Target, a bacterial DUF4326 domain-containing protein: MPQRIQRKRTAGWRMPEGAVYVGRPSVYGNPFRAGVDYCWPTIRCGTTPQEVVAAFRNWIGQDTLDPWVCDRGLIVAHVKLKAALDRGDLRGRDLCCWCPLDQPCHADVLLRIANEGDQS

Starting design, an 85-residue minibinder: SEEEEDEMAYKQLKIRIELFMVQVELLKEYPNKRRIIKVLKYIRRAVKEMHEMIKKVKNKRNRRELFRLLRELKRRAKELLKEVQ

Predicted structure:
Amino acid sequence: MPQRIQRKRTAGWRMPEGAVYVGRPSVYGNPFRAGVDYCWPTIRCGTTPQEVVAAFRNWIGQDTLDPWVCDRGLIVAHVKLKAALDRGDLRGRDLCCWCPLDQPCHADVLLRIANEGDQS
Amino acid sequence: SEEEEDEMAYKQLKIRIELFMVQVELLKEYPNKRRIIKVLKYIRRAVKEMHEMIKKVKNKRNRRELFRLLRELKRRAKELLKEVQ
């Protein structure tokens, strides 16, 4: 089963072969930052990790963005990430990010989306 | 004030129309027929909504610009639809 991996700063740590880094600045990065206002009609900009991941989940779960609450960067990122997911780029891959494993991370959302179709 | 509210409505409508156009153009680079159809259905509904909202913009020059932008969005959406049919 593909898993989330925490990238670490300790000497000697190396990302396992076959894992994909999904933090910034990659196309897989969460474009939402704590404390930054993003004008979604149904998503409040927040400061907690839970709120930031929820914004990512809602954003990537939509097929169409209504742009009066999104900036150009969010639209560009959305189209590119959707295309990468459509290609299967993350299917079956462990996903690596800086977030501690006991904290919410957008990588959990990506794991679900990338692998959900195979398990049915 | 009414003047500030009118300017805000104009700015929000302009941004919405322009960003829909960005989305339409980007979908040409990353084509997916099912997603394109869903996006164009959403945009068609949004165009009807925005048309009614633009009518309420009081500044004549701003209202005229918004209708021009809306027509351009409709034209680009039609071109994208033709590319997937």

The site on the target comprises a loop, which includes D63, T64, L65, D66, P67 and W68, and a helical stretch from R72 to D86. The binder faces it with helix 1, helix 2 and the loop connecting them. All structures and effects on binding described here come from computation rather than experiment. Each mutant is built on the running best and compared with it.

## Mutant 1

Q23→Y in helix 1, N32→S in the connecting loop and R35→N in helix 2 are together predicted to boost binding. Y23 keeps the glutamine's hydrogen bond to the backbone of target L65 and its contact with I75, while the ring also reaches P67 and V79. S32 hydrogen-bonds to target D86, which N32 only grazed. N35 gives up the arginine's salt bridge to D86 but removes a positive charge from beside target K82. Better nonpolar coverage and less repulsion may both contribute. All three swaps enter the running best.

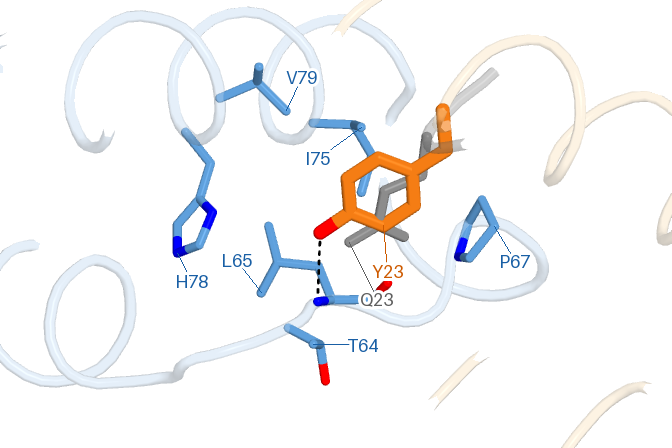
Q23→Y near target L65, P67, I75 and V79, with the old side chain gray, the new one orange and target residues blue. Throughout, dashed lines are the polar contacts of just the one model drawn; the text follows the consensus of the predictions, so the two can differ.

## Mutant 2

With Q12→M in helix 1, predicted binding is essentially unchanged. Both side chains rest against target W68, so the more hydrophobic methionine finds no new partner. The running best keeps Q12.

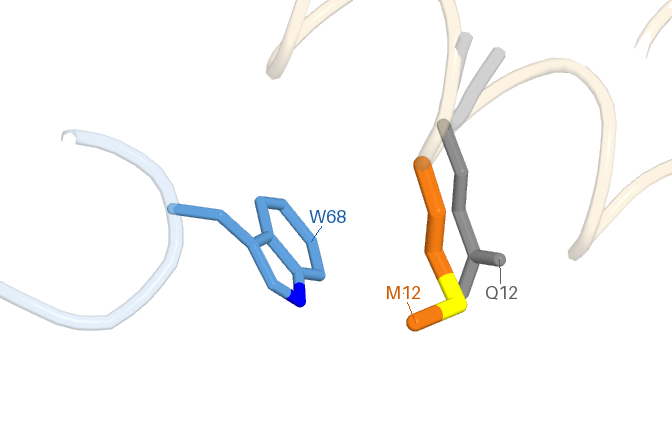
Q12→M beside target W68.

## Mutant 3

Y30→D in the connecting loop is predicted to diminish binding sharply. Y30 lies against target K80, and without it no reliable complex is modelled. Aspartate could in principle pair with lysine, but it probably cannot replace a broad ring lying along that side chain.

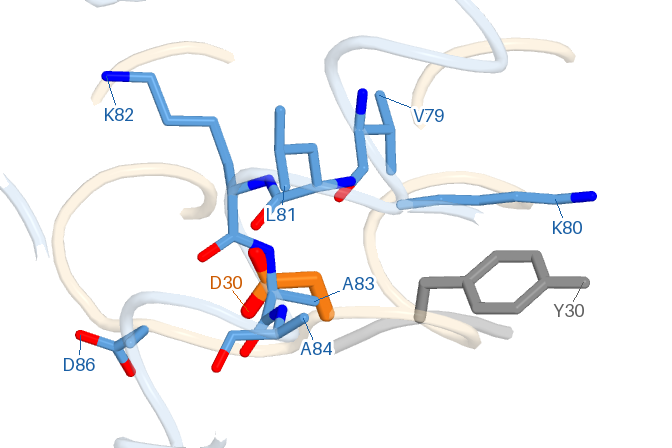
Y30→D near target V79, K80 and A83, with the mutant overlaid on the earlier design's pose.

## Mutant 4

The mutant combining L19→N and Y23→I in helix 1 with Y30→S in the loop is predicted to bind far more weakly. N19 hydrogen-bonds to target R72, but I23 loses the hydrogen bond to L65 and the contact with V79, and S30 no longer reaches K80. The binder shifts, and S32 loses its bond to target D86. The new polar contact appears to be poor compensation for two lost rings.

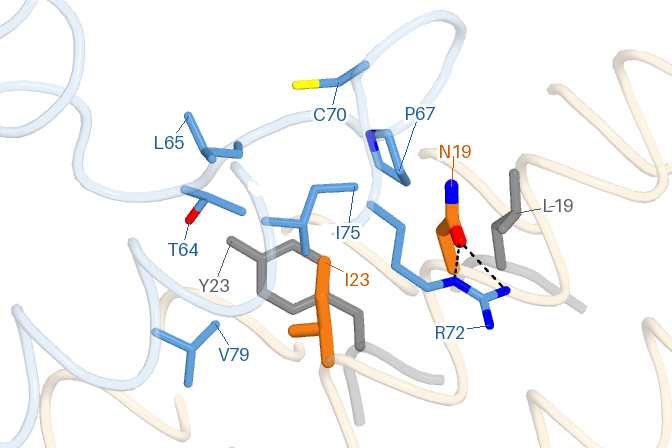
Y23→I and L19→N near target L65, P67, R72, I75 and V79.

## Mutant 5

Predicted binding is greatly reduced by I15→V, R16→M and Y23→H, all in helix 1. Previously I15 and R16 touched target W68, and R16 formed a salt bridge with D66. Methionine cannot make that bridge, and histidine is shorter and more polar than Y23. The mutant's placement is too uncertain to show which change matters.

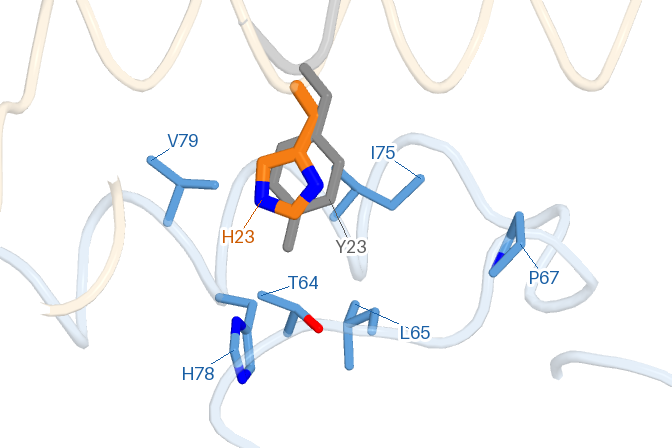
Y23→H near target L65, P67, I75 and V79.

## Mutant 6

L27→D in helix 1, Y30→L in the loop and K38→S in helix 2 give a mutant predicted to bind much worse. The original residues met target V79, K80 and D63, respectively. No dependable pose emerges, but a carboxylate beside nonpolar V79 and the missing ring at 30 are both plausible causes.

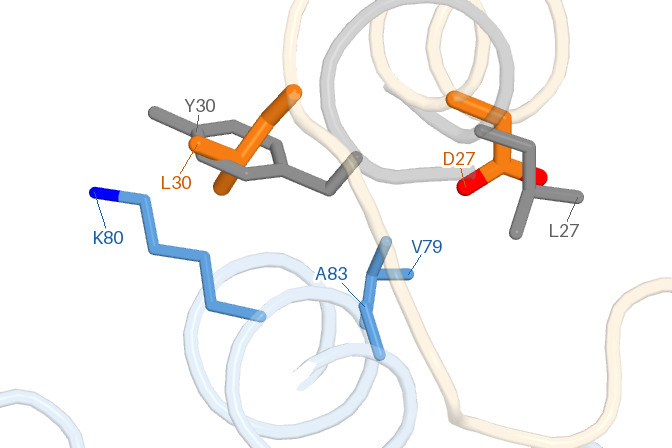
Y30→L and L27→D near target V79, K80 and A83, with the mutant overlaid on the earlier design's pose.

## Mutant 7

Together, F20→L in helix 1, P31→A in the loop and K38→F in helix 2 are predicted to diminish binding greatly. L20 still meets target P67, and A31, like the proline, only brushes A83. F38 stays against target D63 without the salt bridge, while Y23 loses P67 and S32 loses A83. These modest changes do not readily explain so large a drop.

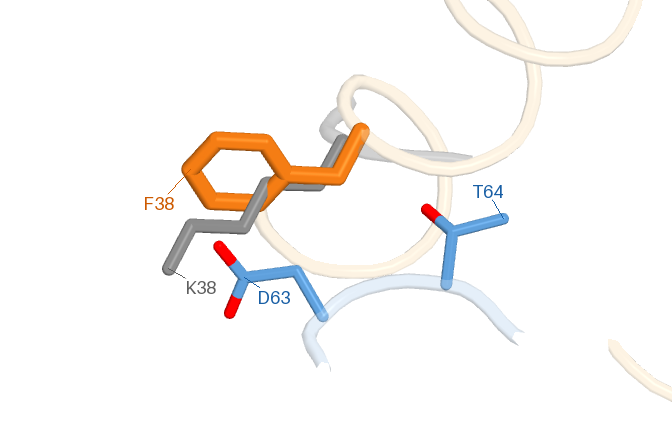
K38→F beside target D63 and T64.

## Mutant 8

With L26→K alone, in helix 1, the design is predicted to bind far more weakly. L26 sits against target V76 and V79, and the lysine mutant cannot be placed with confidence. Burying a charge against these valines is likely to be costly.

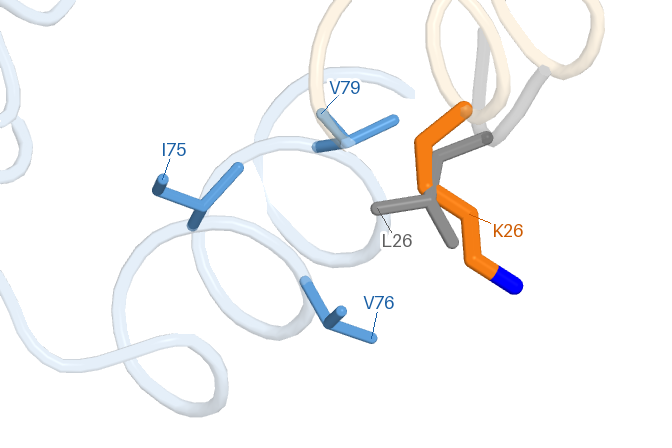
L26→K near target I75, V76 and V79.

## Mutant 9

Predicted binding is strongly reduced by Y30→E in the loop. As with aspartate, the tyrosine's contact with target K80 gives way to an unreliable model. Lengthening the acid does not help, suggesting that the tyrosine's shape matters more here than a charge opposite to the lysine's.

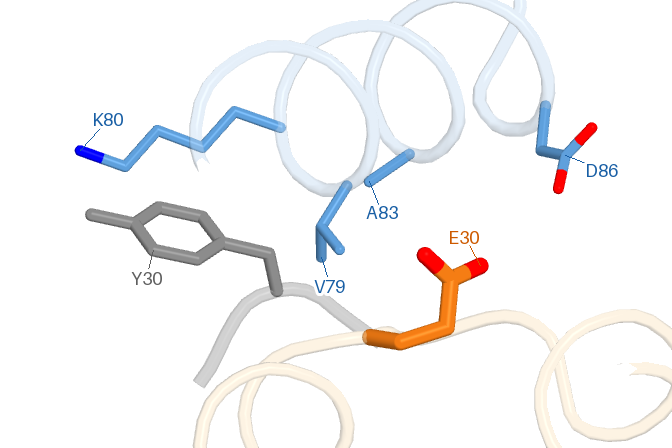
Y30→E near target V79, K80, A83 and D86.

## Mutant 10

The helix 1 swaps R16→N, F20→A and Y23→I are predicted to diminish binding severely. They remove the charge that paired with target D66, both rings that covered P67 and the hydroxyl able to bond with L65. No trustworthy pose results, plausibly because so much of the hold on the target loop goes at once.

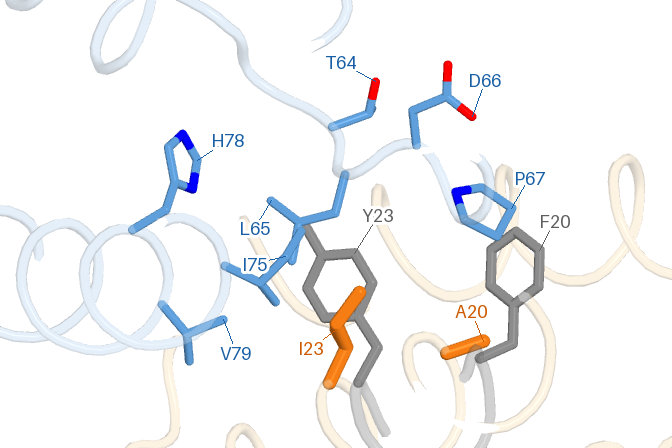
Y23→I and F20→A near target L65, D66, P67 and I75.

## Mutant 11

K38→E in helix 2 leaves predicted binding about the same. Glutamate still touches target D63, although a salt bridge has become a pairing of like charges. The bridge therefore seems to contribute little, perhaps because water screens it. The running best keeps K38.

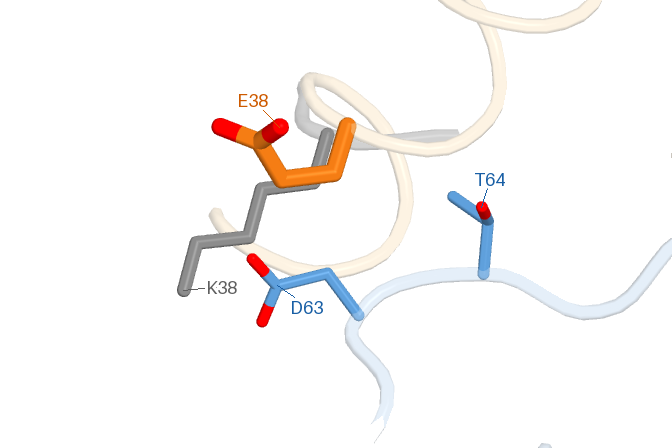
K38→E beside target D63 and T64.

## Mutant 12

Y30→W and S32→R in the loop, with R34→H in helix 2, yield a mutant predicted to bind far worse. W30 leaves target K80 for V79, K82 and A83, and hydrogen-bonds to D86. R32 loses the serine's contacts with A83 and D86, H34 has no stable partner, and binder L27 comes away from V79. The larger ring seems not to make up for what is lost around it.

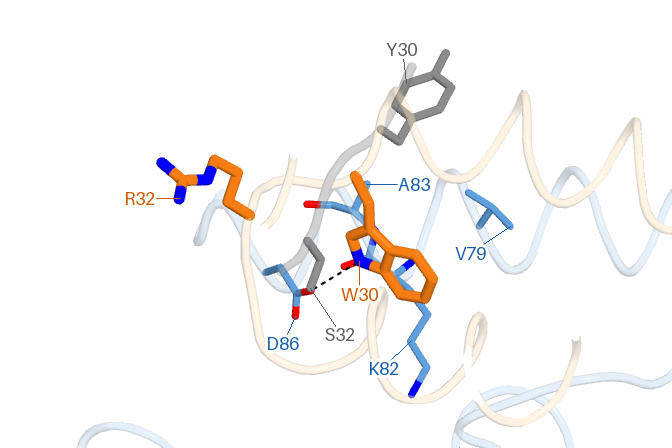
Y30→W and S32→R near target V79, K82, A83 and D86, with the old binder overlaid on the new pose.

## Mutant 13

Predicted binding is much reduced with Q12→V and L19→I in helix 1 and Y30→Q in the loop. Q12 and L19 lay against target W68, with L19 also on P67, and their β-branched replacements are less suited to a helix. The new pose is unreliable, and losing Y30 from target K80 could be enough to explain the result.

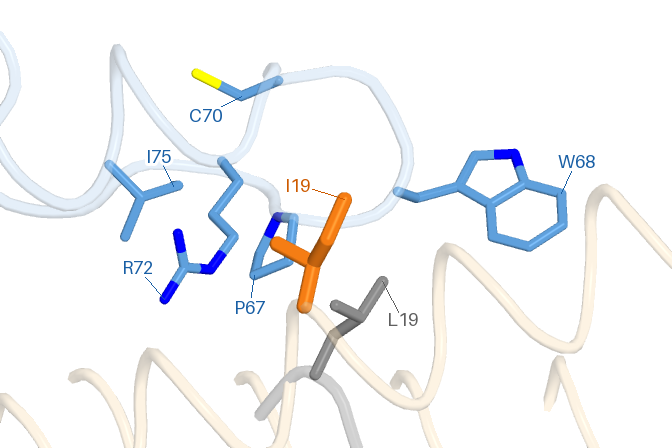
L19→I near target P67, W68, R72 and I75.

## Mutant 14

A mutant carrying F20→W and L26→F in helix 1 and N35→E in helix 2 is predicted to bind much more weakly. Larger rings may crowd target P67, V76 and V79, where F20 and L26 fitted, and E35 adds an acid where asparagine skimmed target D63 and K82. Without a credible pose, these remain conjectures.

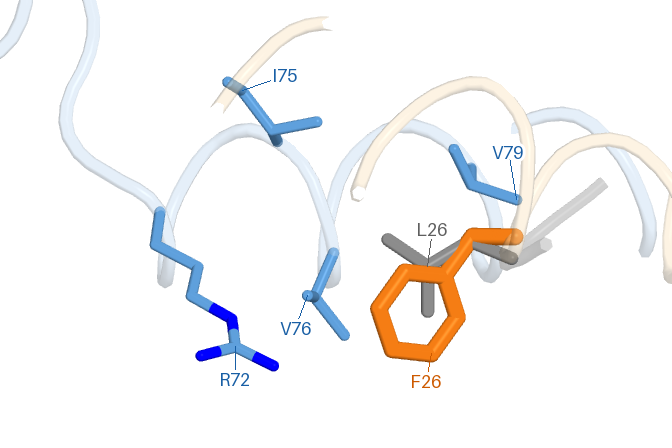
L26→F near target I75, V76 and V79.

## Mutant 15

S32→N, which restores the starting loop residue, is predicted to bind more tightly. Serine hydrogen-bonded to target D86; asparagine instead bonds to the backbone of K82 while touching K82 and D86. The backbone of binder K33 now bonds to D86, so the longer amide may seat the loop better. N32 joins the running best, and the gain in mutant 1 probably came from its other swaps.

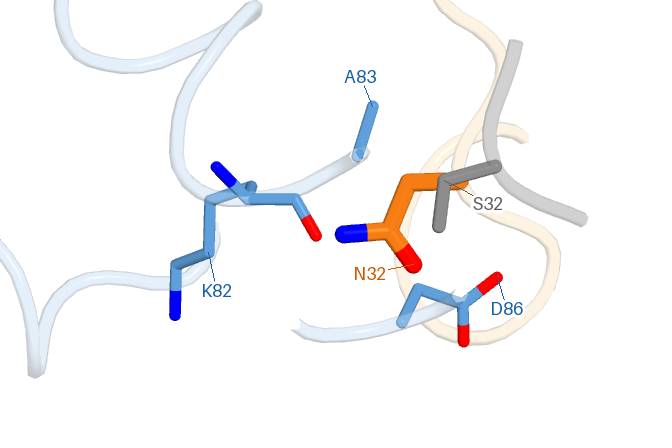
S32→N near target K82, A83 and D86.

## Mutant 16

L19→F and Y23→E in helix 1, combined with K38→L in helix 2, are predicted to diminish binding greatly. L19 touched target P67, R72 and I75, and K38 paired with D63. The new arrangement is uncertain, but a likely problem is the charge at 23, where tyrosine covered nonpolar P67, I75 and V79 on the target.

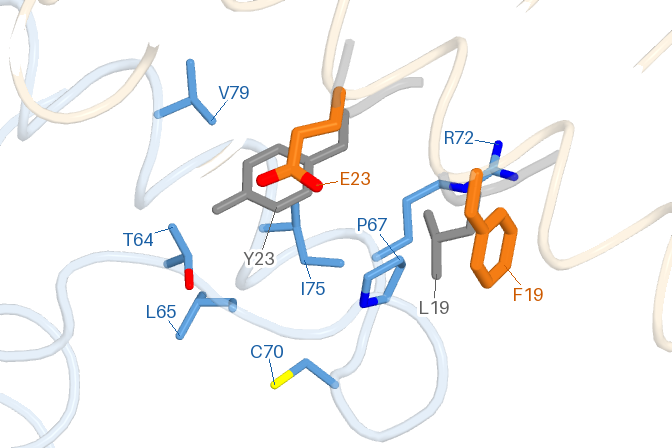
Y23→E and L19→F near target L65, P67, R72, I75 and V79.

## Mutant 17

With Q12→M and L26→A in helix 1 and Y42→H in helix 2, predicted binding is improved. M12 reaches target W68, which Q12 no longer did after mutant 15. A26 keeps V79 but loses V76. H42 retains the hydrogen bond to target D66 and also nestles against T64 and D66, while binder R16 regains its salt bridge to D66. Smaller residues at 26 and 42 may let the helices settle closer, though no swap can be credited individually. All three pass into the running best.

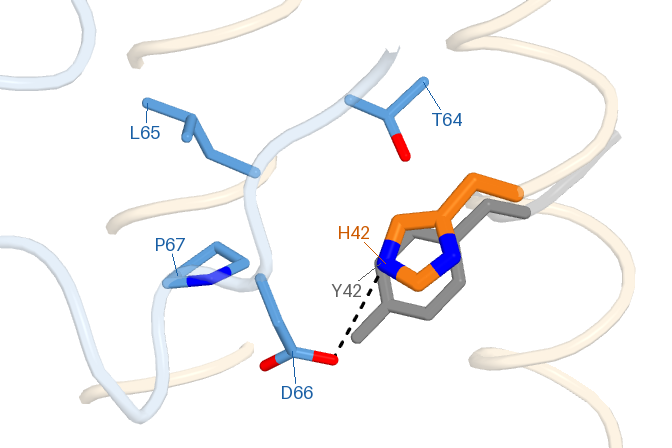
Y42→H near target T64, L65, D66 and P67.

## Mutant 18

For H42→F in helix 2, predicted binding is effectively unchanged. Phenylalanine cannot hydrogen-bond to target D66, but it lies against T64, L65 and D66. Additional surface contact may offset the lost bond. H42 remains in the running best.

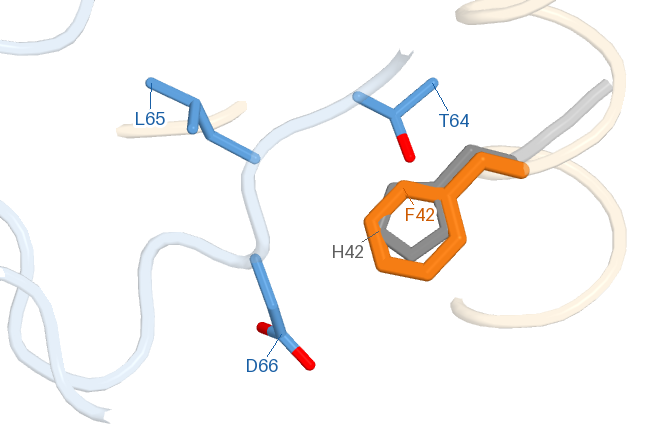
H42→F near target T64, L65 and D66.

## Mutant 19

The helix 1 swaps M12→Y, F20→L and L27→E are predicted to make binding far worse. Y12 only grazes target W68, L20 loses the phenylalanine's hold on P67, and E27 sets a charge against V79. Binder N32 and H42 trade their hydrogen bonds with target D86 and D66 for bonds to the target backbone. Poorer nonpolar contact along helix 1 is a plausible cause.

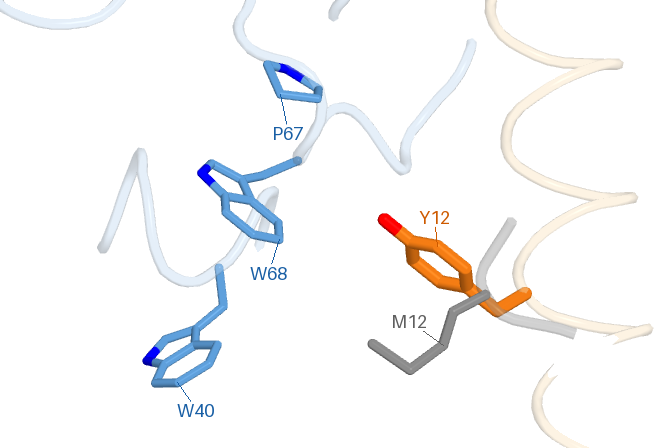
M12→Y near target W40, P67 and W68.

## What the predictions favor

Mutant 17 is the best design overall and is predicted to bind far better than the start, with a confidently modelled interface. It differs from the start by Q12→M, Q23→Y, L26→A, R35→N and Y42→H.

Final design: SEEEEDEMAYKMLKIRIELFMVYVEALKEYPNKRNIIKVLKHIRRAVKEMHEMIKKVKNKRNRRELFRLLRELKRRAKELLKEVQ

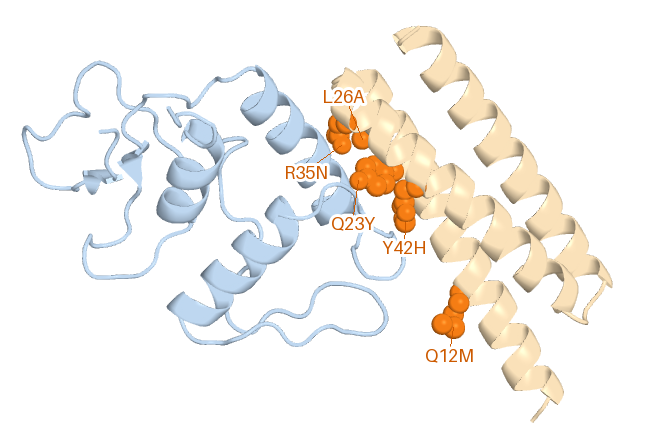
The final complex, with the target pale blue, the binder pale orange and side chains that differ from the start as orange spheres.

The predictions favor a largely nonpolar face on helix 1. Binder L19 and F20 cover target P67, Y23 meets I75 and V79 while bonding to the L65 backbone, and A26 and L27 adjoin V79. R16 pairs with target D66 and joins M12 against W68. Support for most of these choices comes from combined swaps.

Single swaps give clearer guidance. In the binder's loop, they favor tyrosine over an acid at 30, against target K80, and asparagine over serine at 32, near K82 to D86. Position 26 suits leucine or, in combination, alanine, but not lysine. Helix 2 is more permissive: histidine or phenylalanine serves at 42, against target T64 and D66, and either charge is tolerated at 38, beside D63.

The predictions argue against placing charges on the target's nonpolar patch around I75, V76 and V79, and against replacing F20, Y23 or Y30, since every mutant that does so is predicted to bind far worse.